The target is a stress-response A/B barrel domain-containing protein from Verrucomicrobiota, and the sequence used here may be just one domain of it. The site combines a helical stretch rich in charged residues with a neighbouring patch where helix and strand side chains form a largely nonpolar surface. The binder is a 118-residue nanobody.

Target sequence: MVHHVVLFKLKPEVTPARIEEMMMNTRMQLLKIPEVLSIKCGKRIDPELPWPFFIAIDFESMDKFEIFREDPIQVKFMEEVIKPNTADSLSLDFEMDPGKDVRFS

Starting nanobody: QVQLVESGGGLVRPGGSLRLSCAASGSNFSRLAMGWYRQAPGKQRELVARIYSSGFIFYADSVKGRFTISRDNAKNAVYLQMNSLKPEDTAVYYCNARDQNFFFEQYWGQGTQVTVSS

Structure prediction before any mutation:
């Protein structure tokens, strides 16, 4: 299982309200893509720290991630939602073994 | 800005081999995910192979076992070794670069023609 995380630096004009719109659009649009197993996004609790917005998506494999990247919905989402609001990004891909994750009590 | 220049295309008989090369300039090559796309007449352009700076490689099912993508970061180059070529591999092959940190930054070469026929 692959965990894909993108951290975003946003353009100066992006407000907290715009970030909320980006979060809604992320969930509404990207969940339509069959290869997406789960999606999370959020805004930084401390707005004075760098990286105010993130998207995290799970895929079965890197092959499924590559198929996701070519999906027209993803391409359009990145052009219309992410690119107009983003100054910089950091994309990180991690291998996960969710069957070994431990529940906390 | 990244500029990409392909070379190595040509005419080859079925079962033959070709090696495509793509020289990249004007950017930090080590941040680029490098790839090859192809477009046959009347068809949509399709991803053939991609290689990440990590060494992860994707191949389309139609070329697995026959094509090998590689990169040389010292020379800012990516290569596609195409073996066991078939007439259905006939297409214009395009080098593509995507910034691994910025989803929308991608660049295309001019394309190089590969023709597989007797």
């Amino acid at each position: 299982m692959v965990h894909h995380v993108v951290l975003f630096k946003l353009k100066p004009e992006v407000t907290p309200a715009r970030i909320e719109e980006m979060m809604m659009n992320t969930r509404m649009q990207l969940l339509k893509i069959p290869e997406v197993l789960s999606i999370k996004c959020g805004k930084r609790i401390d707005p004075e720290l760098p990286w105010p917005f993130f998207i995290a998506i799970d895929f079965e494999s890197m092959d499924k991630f590559e198929i996701f990247r070519e999906d027209p919905i993803q391409v359009k989402f990145m052009e219309e939602v992410i690119k107009p609001n983003t100054a910089d990004s950091l994309s990180l891909d991690f291998e996960m073994d969710p069957g070994k994750d431990v529940r906390f009590s | 800005q990244v500029q990409l220049v392909e070379s190595g295309g040509g005419l080859v008989r079925p079962g033959g081999s070709l090696r495509l090369s793509c020289a990249a300039s004007g950017s930090n090559f080590s941040r680029l995910a490098m790839g090859w796309y192809r477009q046959a007449p009347g068809k949509q352009r399709e991803l053939v192979a991609r290689i990440y700076s990590s060494g992860f490689i994707f191949y389309a099912d139609s070329v697995k076992g026959r094509f090998t993508i590689s990169r040389d970061n010292a020379k800012n180059a990516v290569y596609l070794q195409m073996n066991s070529l078939k007439p259905e591999d006939t297409a214009v092959y395009y080098c593509n670069a995507r910034d691994q940190n910025f989803f929308f930054e991608q660049y295309w070469g001019q394309g190089t023609q590969v023709t597989v026929s007797s």

Residues are numbered sequentially along each chain, not by an antibody scheme. All structures and binding outcomes here are computer predictions, not measurements.

At the start, the nanobody's CDR2 and framework residues Y37 and L47 face the target's helical M62, D63, E66 and E70. CDR3 reaches toward the target's strand residues H4, V6, D88 and S89 and helical M78, I82 and K83. Each round makes one or two substitutions in the running best and is compared with it.

## Round 1: F103K

F103K, in CDR3, is disfavored by the calculation. The original phenylalanine rests against the target's H4, V6 and M78, whereas the lysine variant cannot be placed reliably on the target. There are no new contacts to interpret, but a charged amine is plausibly a poor replacement for a ring on this mostly nonpolar patch.

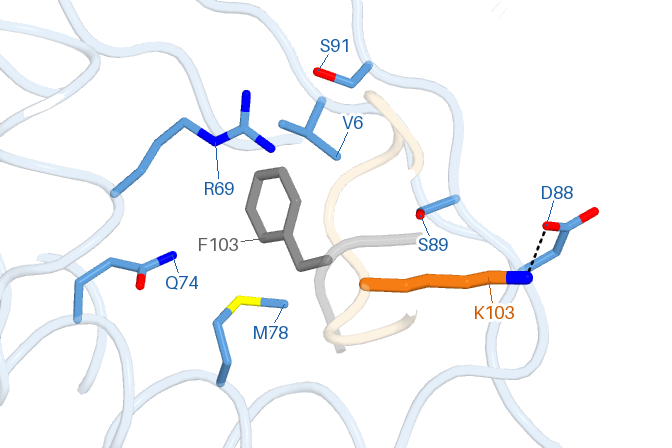
F103K near target V6, R69 and M78, with the old side chain in gray, the new one in orange and target residues in blue. Here and below, any dashes link polar atoms that lie close in one sampled model; a bond that most other predictions lack is treated as absent in the text.

## Round 2: Y52R/F56Y

With Y52R/F56Y in CDR2, the modelled interface improves greatly. Both positions stay against target M62. R52 trades the tyrosine's hydrogen bond to target E66 for a salt bridge with D93, while Y56 adds hydrogen bonds to the side chain and backbone of target D63. The binder's F58 also picks up target I67.

A cation and a hydrogen-bond donor both suit this acidic surface, though the round cannot divide the credit. The pair becomes the running best.

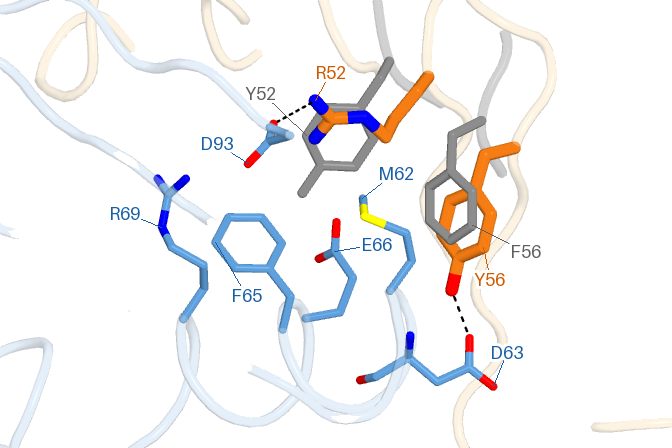
Y52R/F56Y beside target M62, D63, E66 and D93.

## Round 3: R98K/F103V

The calculation disfavors R98K/F103V, both in CDR3. R98 lies along target R69 and forms a salt bridge with E70; lysine loses both interactions but remains near R69's positive charge. F103 now spans target V6, R69, M78 and S91, of which valine reaches only M78, although the backbone hydrogen bond to S89 survives. Either loss could explain the result.

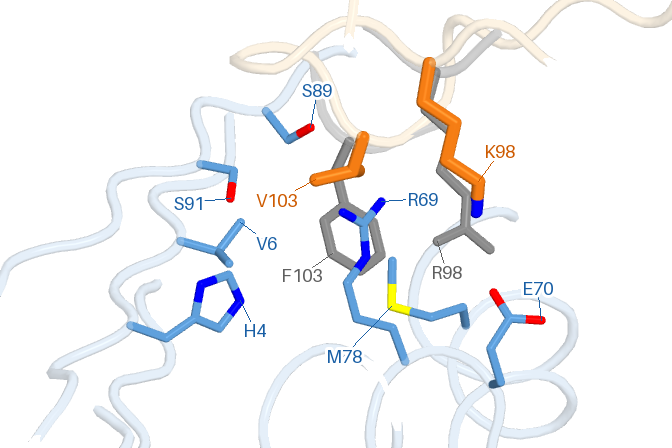
R98K/F103V among target V6, R69, E70, M78 and S91.

## Round 4: N101R

N101R, in CDR3, leaves the modelled interface about as good as before. Arginine keeps the backbone-to-backbone hydrogen bond with target S91 but loses asparagine's contact with L90. New contacts elsewhere, including a salt bridge from binder R52 to target E66, bring no net gain. The running best keeps its asparagine.

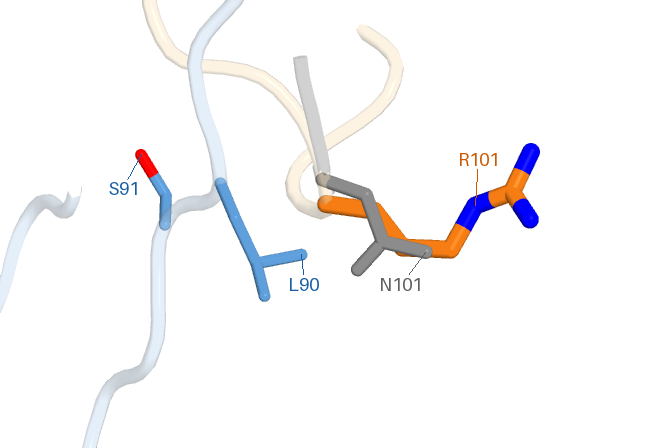
N101R next to target L90 and S91.

## Round 5: N101V/F103H

The modelled interface deteriorates with N101V/F103H. Valine also holds the backbone bond to target S91 without reaching L90. Histidine, smaller and more polar than phenylalanine, stays against target R69 and M78 but loses V6, S91 and the backbone bond to S89. The binder's R50 and R52 also end up near the like-charged target R69. Since losing L90 is tolerated in round 4, histidine is the likelier culprit.

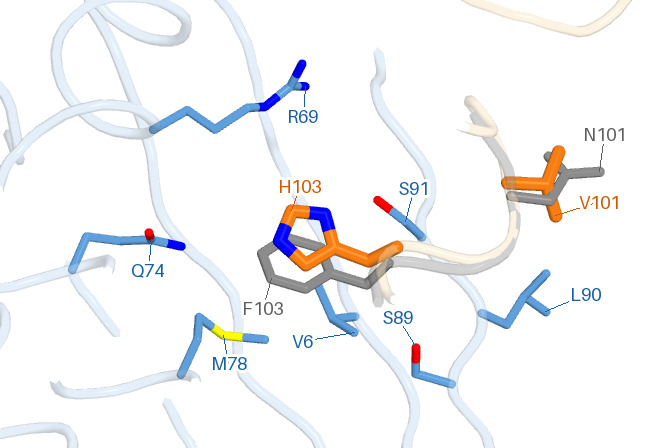
N101V/F103H with target V6, R69, M78, L90 and S91.

## Round 6: Y56N

Y56N is strongly disfavored by the calculation. Tyrosine covers target M62 and hydrogen-bonds to D63, while the short asparagine only grazes M62 and makes no bond to D63. A new salt bridge from binder R52 to target E66 does not compensate. A polar group alone seems insufficient here without the ring's reach and surface.

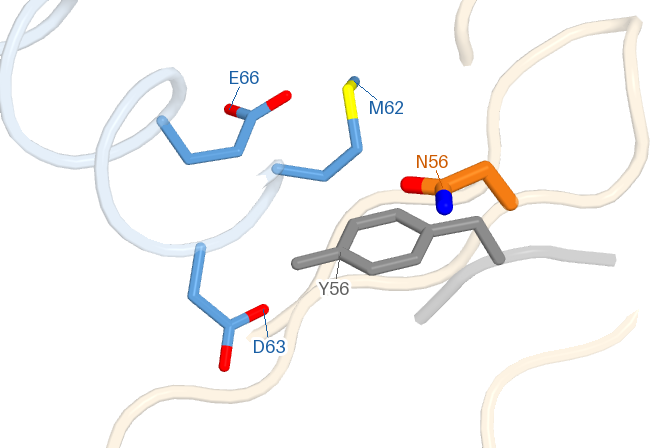
Y56N beside target M62, D63 and E66.

## Round 7: R50Y/R52P

With R50Y/R52P in CDR2, the modelled interface deteriorates sharply, and no dependable binding arrangement emerges. In the running best, R50 pairs with target E66, and R52 pairs with D93 while touching M62. The substitutions remove both positive charges from an acidic neighbourhood, and proline may also distort the backbone. These effects cannot be separated.

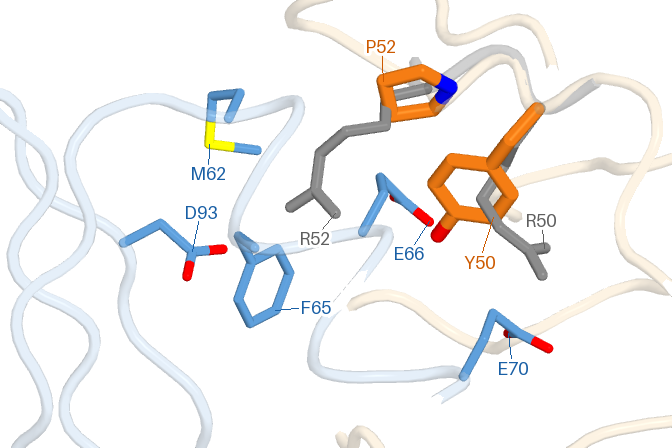
R50Y/R52P overlaid on the earlier design's pose, near target M62, E66 and D93.

## Round 8: R98E/F103T

R98E/F103T is disfavored by the calculation. Glutamate turns the like-charge encounter with target R69 into a salt bridge, but gives up the one with E70. Threonine merely brushes target S89 and S91, leaving behind V6, R69 and M78. Binder R52 gains target E66, though both it and R50 come close to R69. Whatever the charge reversal offers, it may be outweighed by losing the ring.

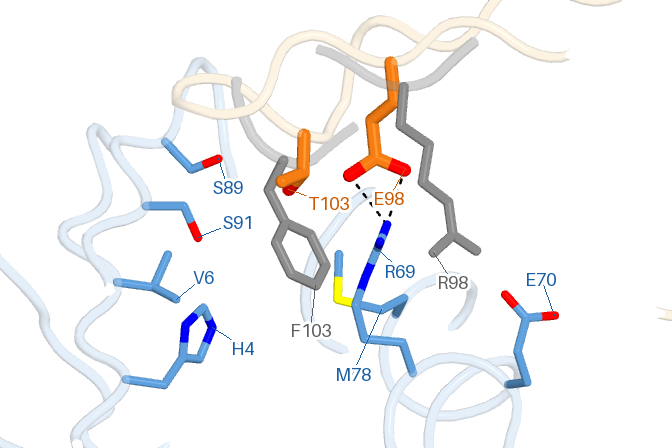
R98E/F103T among target V6, R69, E70, M78 and S89.

## Round 9: L32F/F102K

The modelled interface improves with L32F/F102K. Position 32, in CDR1, has no stable target contact with either side chain. In CDR3, F102 only skims target D88 and S89, whereas lysine forms a salt bridge with D88 and a hydrogen bond to the S89 backbone. Nearby contacts shift too: binder F103 gains target F8 and a backbone bond to R69 but stops lying against R69, and binder N101 leaves target L90.

Matching an acid with a positive charge is the obvious explanation, although an indirect effect of F32 remains possible. Both substitutions carry forward.

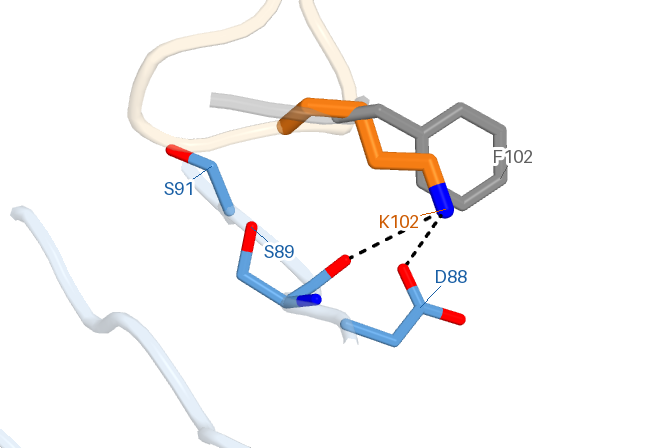
F102K facing target D88, S89 and S91.

## Round 10: Y56F

Y56F makes no appreciable difference to the modelled interface. Phenylalanine still lies against target M62 and D63, but the hydrogen bonds to them vanish. Set beside Y56N, this suggests that the ring matters more than the hydroxyl, and it hints that R52 supplies much of the gain in round 2. The running best retains Y56.

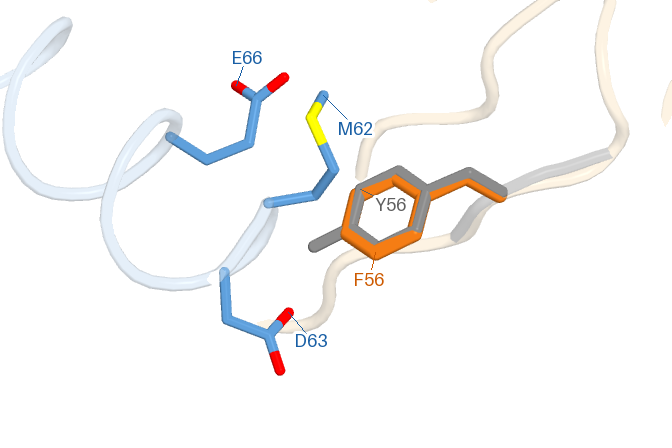
Y56F beside target M62, D63 and E66.

## Round 11: F104W

The calculation has no real preference about F104W, in CDR3. Tryptophan keeps phenylalanine's contacts with target M78, I82, K83 and T86 and extends to S89. There seems to be room for a larger ring but little reward for it, so F104 stays.

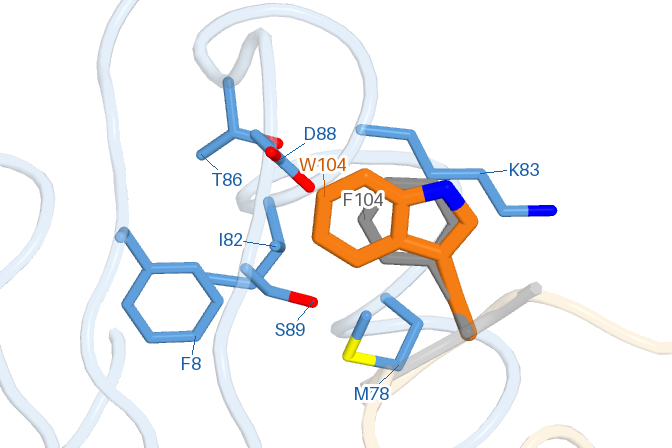
F104W against target M78, I82, K83, T86 and S89.

## Round 12: I57T

With I57T in CDR2, the modelled interface is essentially unchanged. Both side chains make only glancing contact with target D63, and the neighbouring binder Y56 loses some packing against that residue. Position 57 appears peripheral, and the substitution is not kept.

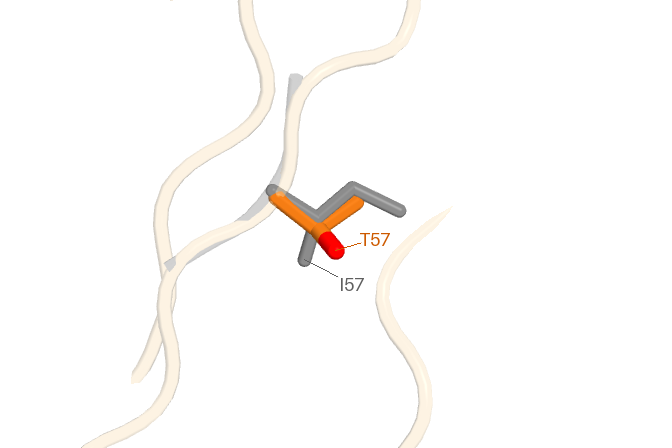
I57T, with no target residue close enough to be drawn.

## Round 13: F58N/K102Q

The calculation strongly disfavors F58N/K102Q. In CDR2, F58 stretches across target D63, E66 and I67; asparagine hydrogen-bonds to D63 and touches E66 but loses I67. Glutamine at 102 reduces the salt bridge with target D88 to a neutral hydrogen bond and drops the bond to S89. Binder Y56 also loses its bond to the target's D63 backbone. Both parts of the interface are altered, so neither substitution can be blamed alone.

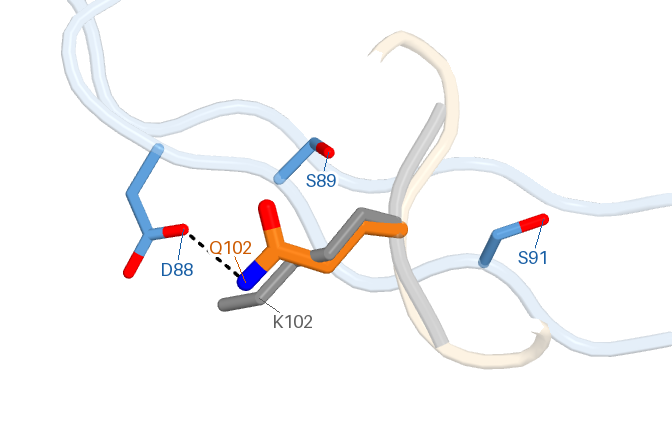
K102Q facing target D88, S89 and S91.

## Round 14: N101L

N101L is favored by the calculation. The backbone bond to target S91 persists, and leucine adds contact with L90, which asparagine no longer reaches in the running best. Around it, binder F103 settles back against target R69 and releases F8 and I82, binder F104 takes up F8, and binder K102 loses its bond to target S89.

Leucine against leucine is a natural hydrophobic match, and neither arginine nor the shorter valine makes this contact in earlier rounds. The variant becomes the running best.

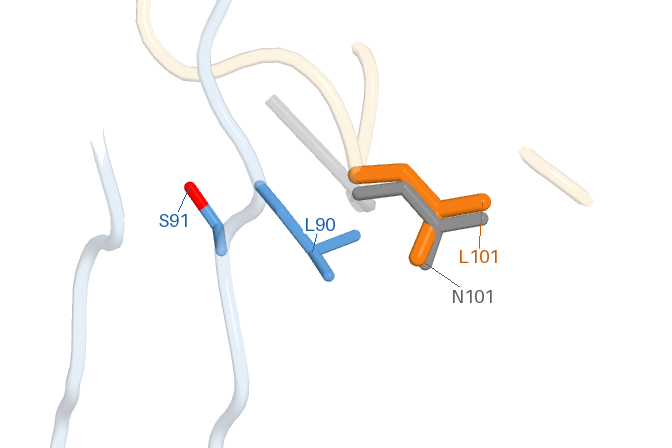
N101L next to target L90 and S91.

## Round 15: F103Y/F104L

F103Y/F104L makes the modelled interface deteriorate markedly. Tyrosine keeps the contacts of F103, adds packing with target H4 and S91, and hydrogen-bonds to H4 and Q74. Leucine retains target M78, I82, K83 and T86 but loses F8. Binder Y56 drops its bond to the target's M62 backbone.

The contacts do not readily explain so large a decline. Burying a hydroxyl or shrinking residue 104 could each carry a cost.

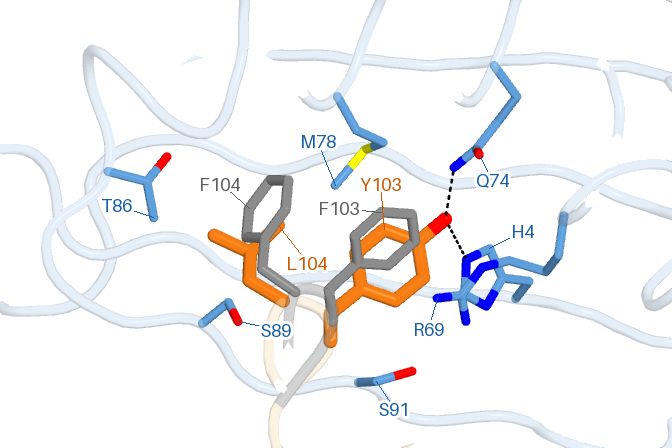
F103Y/F104L among target H4, Q74, M78, T86 and S91.

## Round 16: F103R

The calculation disfavors F103R. Arginine still lies along target V6, R69 and M78 and adds a hydrogen bond to Q74. However, it loses the backbone bond to R69 and puts a positive charge beside that residue. As with lysine, a cation seems ill suited to this spot, even when it reaches the same neighbours as the ring.

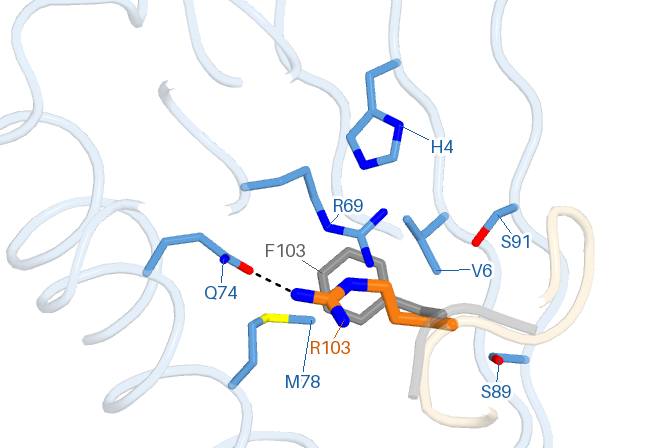
F103R near target V6, R69, Q74 and M78.

## Round 17: F58M/F103M

Under F58M/F103M, the modelled interface deteriorates severely. M58 touches only target E66, losing D63 and I67. M103 keeps target V6, M78 and the backbone bonds but no longer lies against R69. Elsewhere, binder R52 gains a salt bridge to target E66 and binder Y56 loses its bond to the M62 backbone. Flexible nonpolar chains apparently cannot replace flat rings at one or both positions.

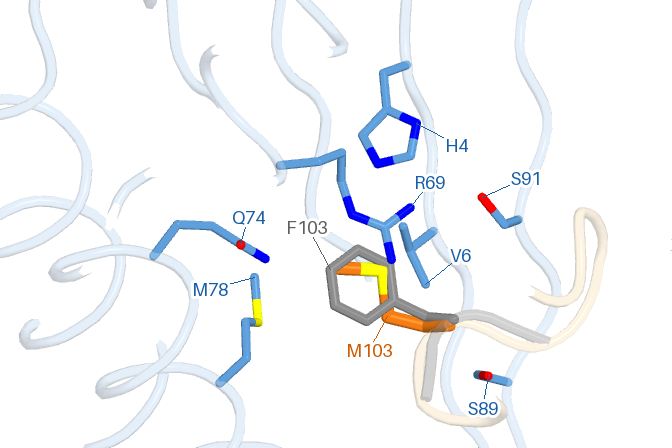
F103M near target V6, R69, M78 and S89.

## Round 18: Y56F/F58H

Y56F/F58H comes out about level with the running best in the calculation. F56 rests on target M62 and D63 without tyrosine's hydrogen bonds. H58 loses target I67 but stays against E66 and hydrogen-bonds to D63, and binder R50 gains packing with E66.

Asparagine makes similar contacts at 58 in the strongly disfavored round 13, so either a ring matters here or K102Q accounts for much of that decline. This pair is not adopted.

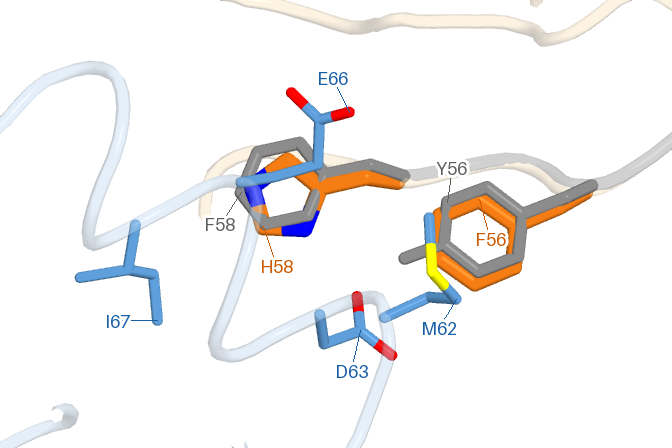
Y56F/F58H beside target M62, D63, E66 and I67.

## What this target wants

The best design overall comes from round 14 and carries L32F/Y52R/F56Y/N101L/F102K. The calculation strongly favors it over the starting nanobody, and its interface is predicted with confidence.

Final nanobody: QVQLVESGGGLVRPGGSLRLSCAASGSNFSRFAMGWYRQAPGKQRELVARIRSSGYIFYADSVKGRFTISRDNAKNAVYLQMNSLKPEDTAVYYCNARDQLKFFEQYWGQGTQVTVSS

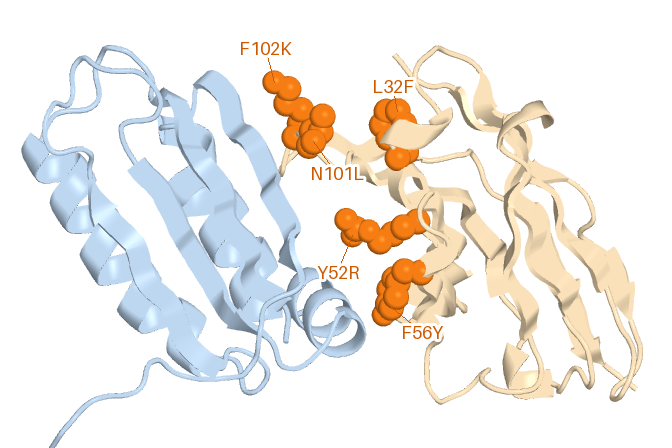
The whole final complex, with the target in pale blue, the binder in pale orange and side chains that differ from the start as orange spheres.

On the acidic side of the site, the predictions favor arginines at binder positions 50 and 52, paired with target E66 and D93, and rings at 56 and 58 over target M62, D63 and E66. Tyrosine or phenylalanine serves at 56, and histidine is tolerated at 58 alongside F56. Framework Y37 and L47 meet target E70 but are never varied.

In CDR3, the predictions favor leucine at 101 against target L90, a positive charge at 102 opposite D88, phenylalanine at 103 across V6, R69 and M78, and an aromatic residue at 104 against M78, I82 and K83. Binder R98 stays, bridging to target E66 in the final model despite its closeness to R69, though it is never changed alone.

The predictions argue against shrinking residue 56 to asparagine, removing both CDR2 arginines, and replacing F103. Every variant that changes F103 is disfavored, although only lysine and arginine are tested on their own. Extra hydrogen bonds do not reliably help: the favored design keeps its rings on nonpolar surface and places positive charges opposite the target's acids.